Student: The target is a bacterial MoaD family protein, with this sequence: MTVKYFGDIRPLVGGRKAEEWRQPEPEVRSLLKALGKRHPALENRLWEGDQLSSTMIILVNGRSIDFLNGIKTSLQPDDLVDVFPVEAGG

The starting binder is a nanobody, numbered sequentially along its chain: DVQLVESGGGLVQAGGSLRVSCAASGRTGGILLMGWFRQAPGKEREFVAAILWIIGSTYYADSVKGRFTISRDSAKNTVYLQMNSLKPEDTAVYYCAAALTYFEDEYGEQGQYDYWGQGTQVTVSS

Computed backbone of the complex, before any changes:
């Protein structure tokens, strides 16, 4: 699957815009845990305890997981996963 | 169940400026991308500009780069198009569009967008 990084997430993953993820990950949760292990600077941004941080937006095939099954959203080997920051403001 | 309402169109002299606005209402929480398209008489609707709502990234058609600026006011769920150095060729109905999905290579494709406004006329006289 392809993982894309946006905004101020990119410095946390070594400036990468995208990365090919070849390990099988059945759910968004397992993917995000694996990404935090690969990119330790990302780990603290991803999680607030055992929950996805409210500062993160995750898309699967262009659609926010908030409109799917959250971090339990199923993944397929050819899926596109986008990792966005929530812009501060409001 | 998103409604888009454009405003700010009108008649302007070549070289002048105009700002059009698009207010989104309804179930707006899922909007990821907003854009402007335009259609001149007898022509296909064409991409003008888009903004990725979450992080503010902007995209422009080559014909408007350096002259048009897209921006947003997240508190008002409103997107703006500031059009400077207007040319008669910019005369068109300008349509606001919104998408609940985002694919990086498709922001200029009409099929990417789920909701459309009714349009606002911009006329640039020579």
């Amino acid at each position: 699957m392809t993982v894309k990084y946006f905004g101020d997430i990119r410095p946390l993953v070594g400036g990468r815009k995208a990365e090919e993820w070849r390990q099988p990950e059945p759910e968004v949760r397992s993917l995000l845990k694996a990404l935090g292990k690969r990119h330790p600077a990302l780990e603290n941004r991803l999680w607030e305890g055992d929950q996805l941080s409210s500062t993160m937006i995750i898309l699967v095939n262009g659609r926010s997981i908030d409109f799917l099954n959250g971090i339990k959203t199923s993944l397929q080997p050819d899926d596109l996963v986008d990792v966005f920051p929530v812009e501060a403001g409001g | 169940d998103v409604q888009l309402v454009e405003s700010g169109g009108g008649l302007v002299q070549a070289g002048g400026s105009l700002r059009v606005s698009c207010a989104a209402s309804g179930r707006t929480g899922g909007i990821l991308l907003m854009g402007w398209f335009r259609q001149a008489p007898g022509k296909e609707r064409e991409f003008v500009a888009a903004i990725l709502w979450i992080i503010g990234s902007t995209y422009y058609a080559d014909s408007v780069k350096g002259r048009f600026t897209i921006s947003r006011d997240s508190a008002k769920n409103t997107v703006y198009l500031q059009m400077n150095s207007l040319k008669p060729e910019d005369t068109a109905v300008y349509y606001c569009a919104a998408a609940l999905t985002y694919f990086e290579d498709e922001y200029g494709e009409q099929g990417q967008y789920d909701y459309w406004g009714q349009g606002t006329q911009v006329t640039v006289s020579s």

Tutor: All the structures and binding outcomes here come from computed predictions, not measurements.

Student: The first trial mutates the binder from L to W at position 32, I to T at 54 and 55, and Y to R at 102. How does that alter recognition of the target?

Tutor: Predicted recognition worsens sharply, and the variant has no reliable placement. Originally, L32 in CDR1 touches target L59, while I54 and I55 in CDR2 meet target F84. Y102 in CDR3 lies against target F6 and F84, with a backbone hydrogen bond to target G62. Bulk, polarity and charge arriving together probably disrupt this hydrophobic fit. The starting design remains the current lead.

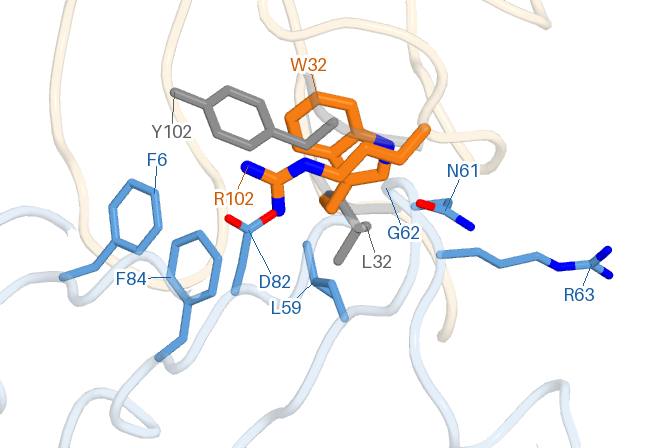
Y to R at 102 and L to W at 32, overlaid on the earlier pose near target F6, L59 and F84, with old side chains gray, new ones orange and target residues blue. Dashes in these pictures mark polar contacts in a single prediction; the text follows the consensus of the predictions, so the two can differ.

Student: With I to S at position 54 and E to D at 104, does the binder hold on as well as before?

Tutor: No, it is predicted to hold on less well, with no dependable pose. Serine offers little to replace I54's packing against target I57 and F84, and the shorter aspartate may struggle to make E104's salt bridge with target K4. Either could matter, and neither is kept.

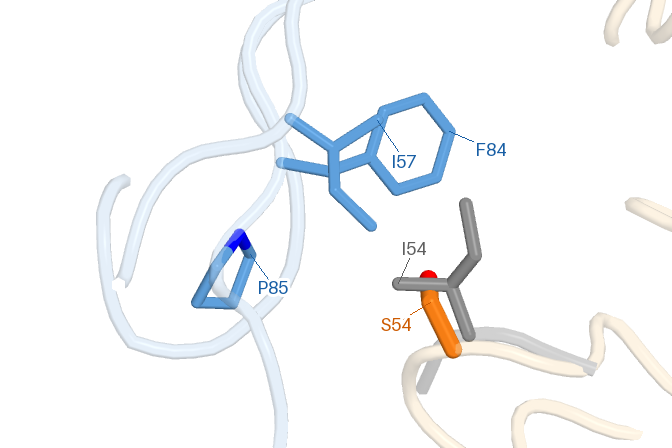
I to S at 54, beside target I57, F84 and P85.

Student: Do I to M at position 55 and Y to W at 102 make a stronger binder than the current lead?

Tutor: No, the prediction is about equivalent. M55 keeps target F84 and trades P85 for F6. W102 retains the tyrosine's contacts and also reaches target L59. The patch seems to tolerate these hydrophobic substitutes, but the current lead stays.

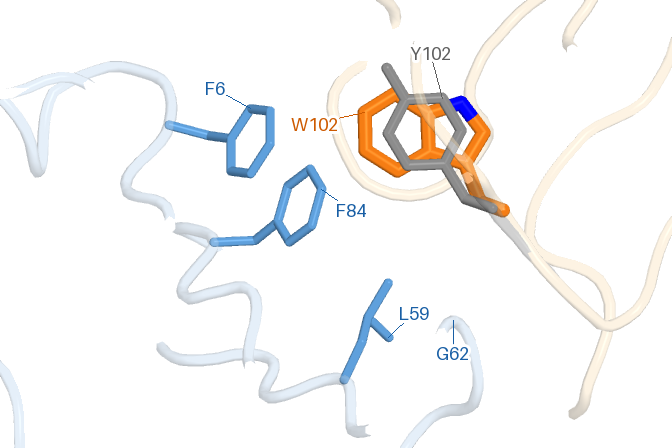
Y to W at 102, among target F6, L59, G62 and F84.

Student: Is binding lost with I to S at position 54 and T to N at 101?

Tutor: Yes, predicted binding declines steeply, and no convincing pose emerges. Serine again removes the hydrophobic bulk at 54, while asparagine replaces a threonine resting against target G62. The fall is larger than when S54 came with D104, which casts suspicion on N101. Both mutations are dropped.

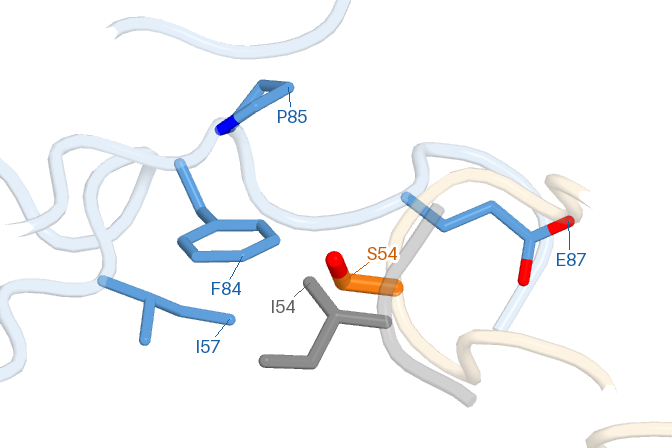
I to S at 54, near target I57, F84, P85 and E87.

Student: Does G to P at position 30, with W to K at 53, make it bind less or more avidly?

Tutor: More avidly, the model predicts. G30 only grazed target F67, whereas proline's ring rests against it and may also steady CDR1. W53 had no consistent contact, and K53 just brushes target E87, a compatible charge. Binder T101 also gains contact with target R63. The credit can't be divided, and both mutations enter the current lead.

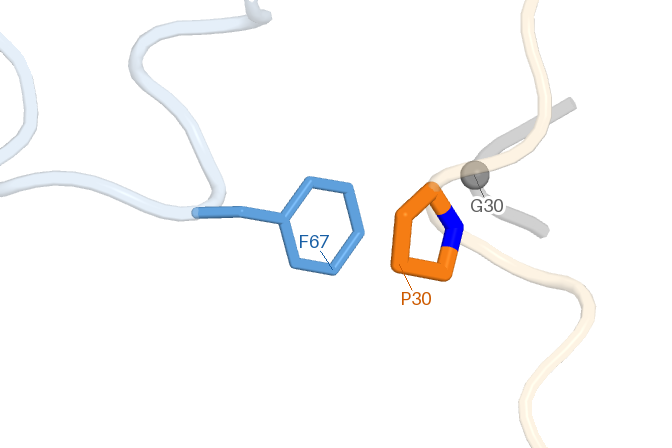
G to P at 30, next to target F67.

Student: How do P to Q at position 30 and T to N at 101 affect recognition?

Tutor: It is predicted to worsen greatly, leaving no trustworthy pose. P30 was against target F67, and T101 against target G62 and R63. N101 has now appeared in two severe losses, so its short amide may fit poorly, though losing proline could contribute. Neither is kept.

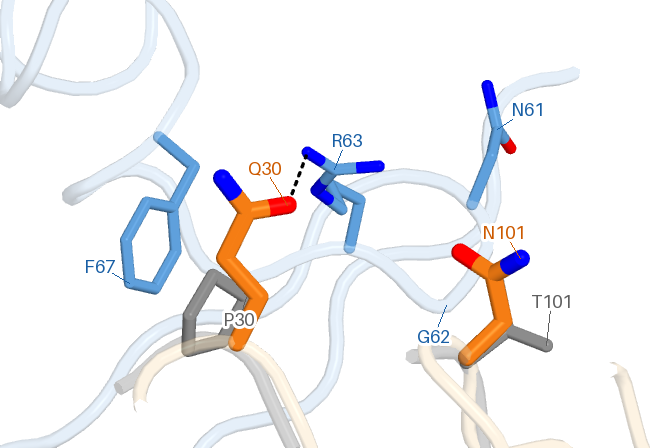
T to N at 101 and P to Q at 30, near target G62, R63 and F67.

Student: With L to F at position 32, L to I at 52, I to L at 55 and L to G at 100, does it still hold on as well?

Tutor: No, its predicted hold is far poorer, and its placement is uncertain. L32 met target L59, L52 and I55 met target F84, and L100 skimmed target G62 and R63. The first three stay hydrophobic, so shape may matter as well as chemistry, but glycine could also loosen CDR3. The current lead stands.

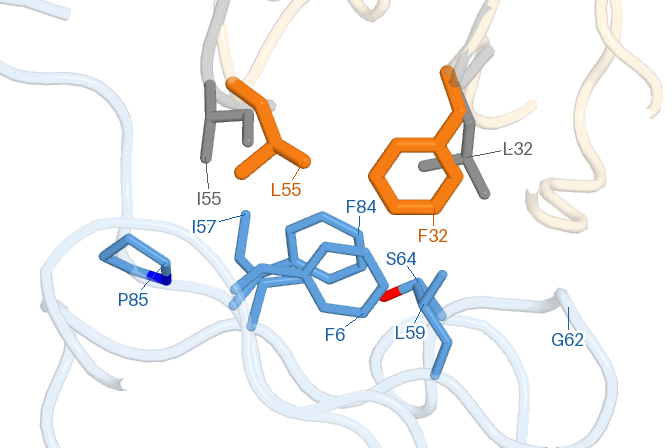
I to L at 55 and L to F at 32, overlaid on the earlier pose near target L59, F84 and P85.

Student: Is the variant with L to D at position 32 and F to Y at 103 stronger?

Tutor: No, it is predicted to be much weaker, with no credible pose. Aspartate puts a charge where leucine touched target L59, probably a costly thing to bury. Tyrosine adds a hydroxyl to the ring that lay against target N61 and G62, and its share is unknown. Both are discarded.

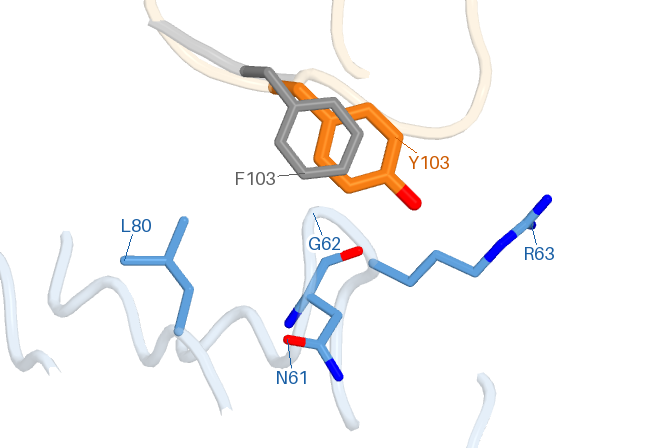
F to Y at 103, overlaid on the earlier pose near target N61, G62, R63 and L80.

Student: Is binding lost with P to G at position 30, K to W at 53, L to E at 100 and Q to A at 110?

Tutor: Yes, predicted binding declines. G30 only grazes target F67, W53 loses the light touch on target E87, and a backbone hydrogen bond between binder I54 and E87 disappears. E100 remains marginal, like the leucine, and position 110 makes no lasting contact either way. Undoing the earlier gain at 30 and 53 is the likely cause, so the current lead stays.

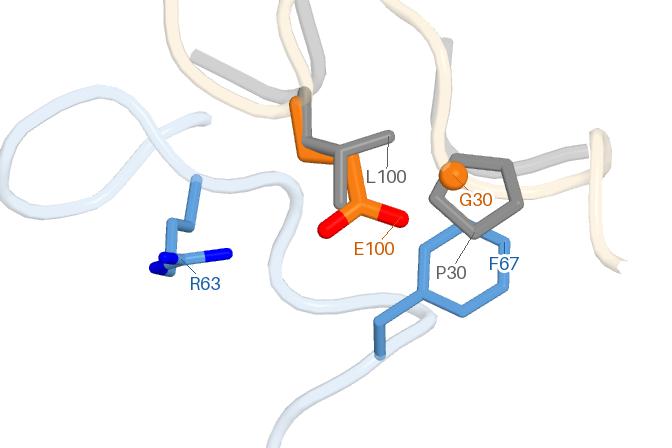
L to E at 100 and P to G at 30, near target R63 and F67.

Student: Do L to P at position 32 and G to S at 56 make it less or more avid?

Tutor: Far less avid in the prediction, which finds no reliable pose. Proline removes the leucine that reached target L59 and constrains the backbone. G56 lay just within reach of target E87, and serine might restrict that part of CDR2. Neither goes forward.

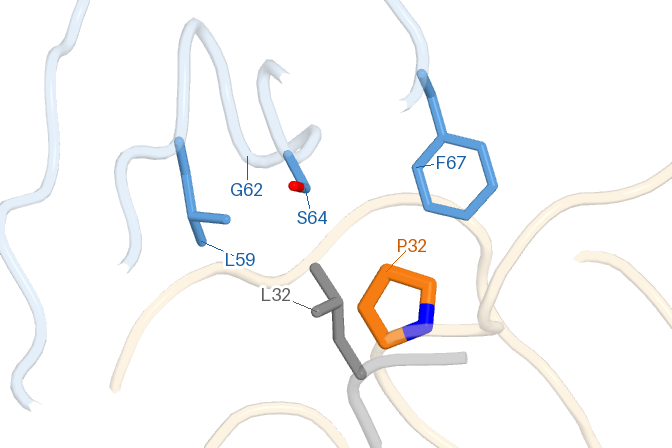
L to P at 32, near target L59, G62, S64 and F67.

Student: What happens to recognition with P to Y at position 30, L to I at 52, G to K at 56 and L to N at 100?

Tutor: Predicted recognition worsens severely, and the pose is unresolved. The mutations replace P30 against target F67 and L52 against target F84, along with two peripheral residues. I52 was also in an earlier large loss, hinting that its branching fits badly, but it never appears alone. The current lead is unchanged.

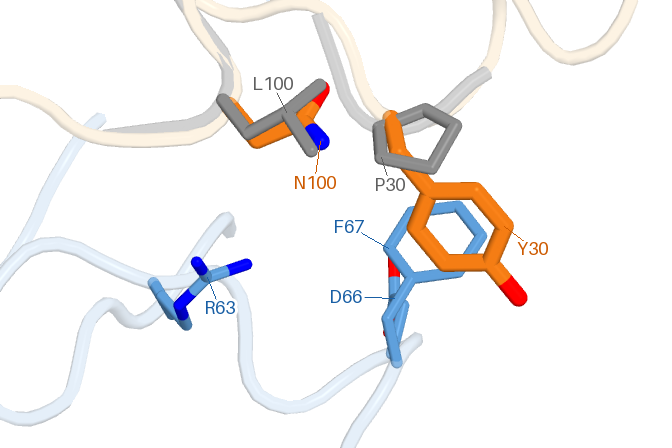
P to Y at 30 and L to N at 100, overlaid on the earlier pose near target R63, D66 and F67.

Student: With P to I at position 30 and L to N at 32, does it hold on as well?

Tutor: No, it is expected to hold on far less well, and it lacks a dependable pose. The residues facing target F67 and L59 both change. Every replacement of L32 so far accompanies a large loss, suggesting that leucine's size and nonpolar surface both matter. These mutations are dropped too.

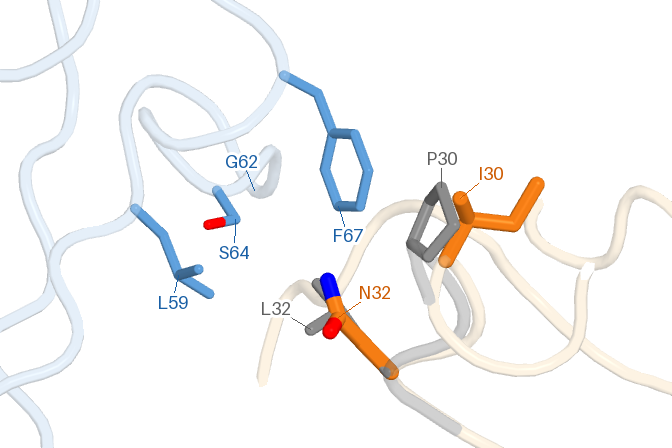
L to N at 32 and P to I at 30, near target L59, S64 and F67.

Student: Do E to R at position 106 and Y to V at 107 give a stronger binder?

Tutor: Yes, it is predicted to be stronger, and this becomes the current lead. Neither CDR3 position touches the target consistently, before or after. Binder I54 even loses its backbone hydrogen bond to target E87, and binder E104 its salt bridge to target K4. The contacts don't explain this gain.

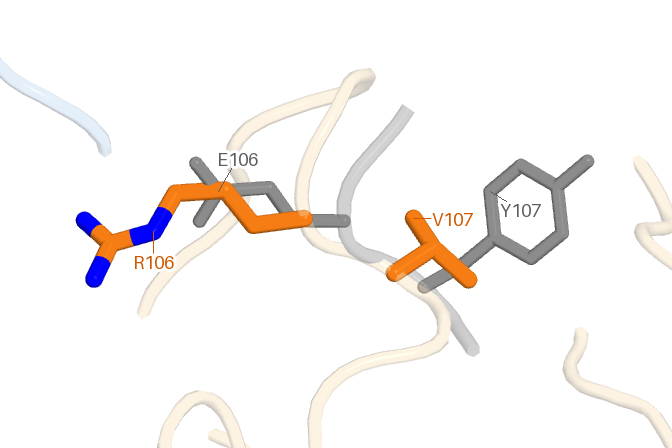
E to R at 106 and Y to V at 107, with no target residue close enough to draw.

Student: Is binding lost with I to N at position 55, L to E at 100, T to Q at 101 and Q to L at 112?

Tutor: No, predicted binding improves, and all four join the current lead. N55 gives up isoleucine's packing on target F84 and P85, only brushing F84 and E87. E100 forms a salt bridge with target R63, Q101 keeps threonine's contacts with target G62 and R63, and position 112 stays clear. Binder I54 now reaches target L59, and E104 regains target K4. These gains may outweigh the loss at 55, although E100 made no such bridge in its earlier trial.

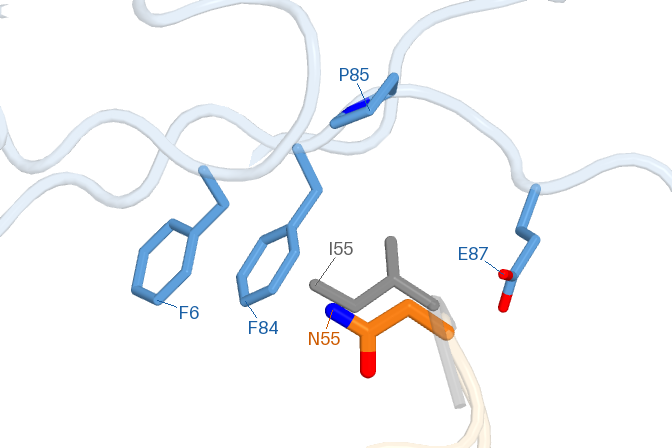
I to N at 55, near target F6, F84, P85 and E87.

Student: With P to S at position 30 and N to Y at 55, does it bind less or more avidly?

Tutor: Much less avidly, by prediction. S30 still touches target F67, while Y55 lies against target G7, F84 and P85 and hydrogen bonds to G7's backbone. However, binder I54 loses target L59, and E100 loses target R63. The large ring may shift the binder, or proline's rigidity may be missed. Neither mutation is kept.

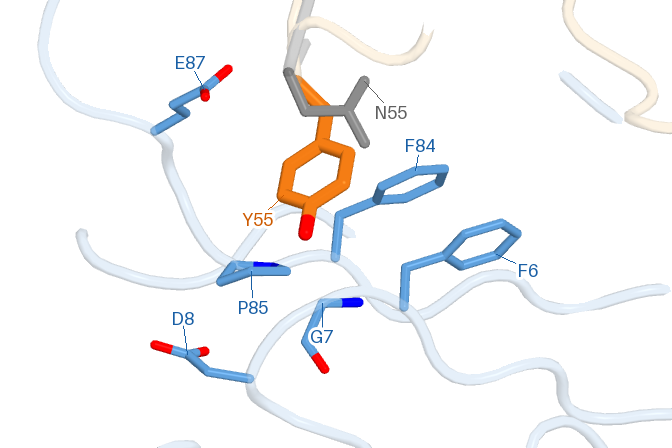
N to Y at 55, near target G7, F84 and P85.

Student: How do I to H at position 54 and F to Y at 103 alter recognition?

Tutor: Predicted recognition worsens greatly. H54 keeps target I57 and makes a backbone hydrogen bond with target E87, but loses L59 and F84. Y103 keeps phenylalanine's contacts with target N61, G62 and L80, adding a hydrogen bond to N61's backbone. Binder N55 settles against target F84. The new bonds apparently can't replace isoleucine's packing, though Y103 may also cost something. The current lead stays.

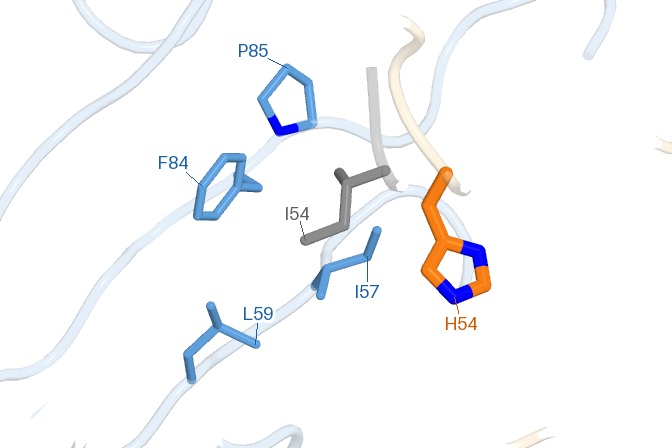
I to H at 54, among target I57, L59, F84 and P85.

Student: With A to S at position 99 and F to L at 103, does it still hold on as well?

Tutor: Yes, and even better according to the model, so this becomes the current lead. Position 99 makes no regular contact either way, and L103 only skims target N61, G62 and L80, where phenylalanine sat firmly. Binder Q101 gains a hydrogen bond to target N61's backbone, while E100's salt bridge disappears. Perhaps the smaller side chain lets CDR3 settle differently.

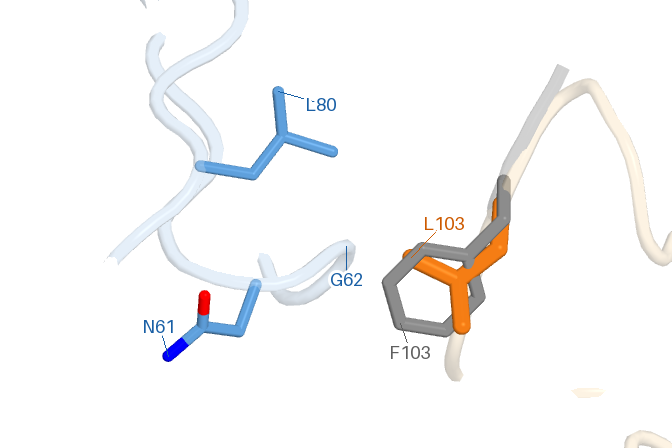
F to L at 103, beside target N61, G62 and L80.

Student: Do P to G at position 30 and L to F at 103 make it stronger?

Tutor: No, it is predicted to be weaker. F103 restores packing against target N61, G62 and L80, and binder E100 recovers target R63, but G30 only grazes target F67. Both returns to glycine accompany a decline, which suggests proline helps, although F103 may share responsibility. Neither is kept.

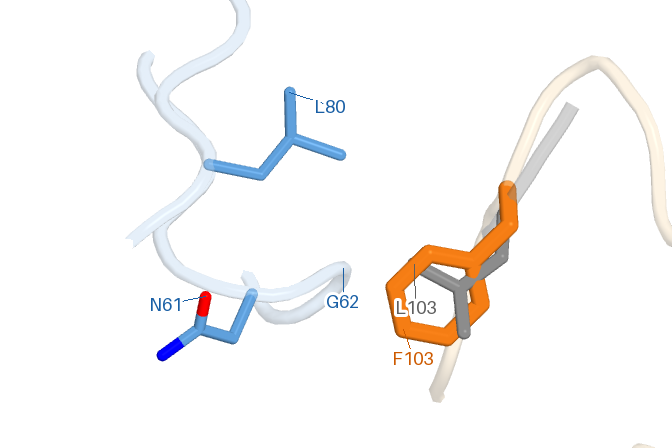
L to F at 103, beside target N61, G62 and L80.

Student: Which design is best overall?

Tutor: The one that introduced S99 and L103. It also carries P30, K53, N55, E100, Q101, R106, V107 and L112. It is predicted to bind far better than the start, with a confidently modelled interface. Its sequence is: DVQLVESGGGLVQAGGSLRVSCAASGRTGPILLMGWFRQAPGKEREFVAAILKINGSTYYADSVKGRFTISRDSAKNTVYLQMNSLKPEDTAVYYCAASEQYLEDRVGEQGLYDYWGQGTQVTVSS

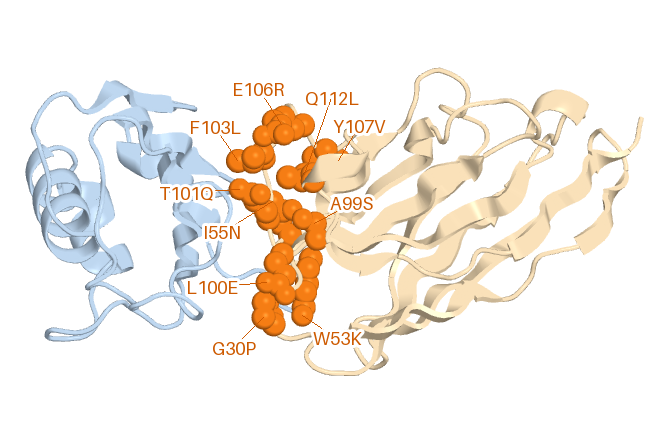
The final complex, with the target pale blue, the binder pale orange and side chains that differ from the start as orange spheres.

Student: What does this target want from a binder?

Tutor: The predictions favor hydrophobic cover for the target's strand residues I57, L59 and F84. Binder L32, L52 and I54 supply it, along with an aromatic residue at 102, where tyrosine is retained and tryptophan seems tolerated. They also favor a compact proline at 30 against target F67.

Polar contacts surround that core. Binder Q101 and the backbone of Y102 hydrogen bond to the backbones of target N61 and G62. Binder E104 pairs with target K4, and framework R72 with target E87, though R72 is never varied. Close packing at 55 and 103 appears dispensable.

The predictions disfavor replacing L32, putting polar residues at 54, and using isoleucine at 52 or asparagine at 101. They also caution against extra hydrogen bonds that come at the expense of core packing. Since every trial combines mutations, these preferences for individual positions remain inferences.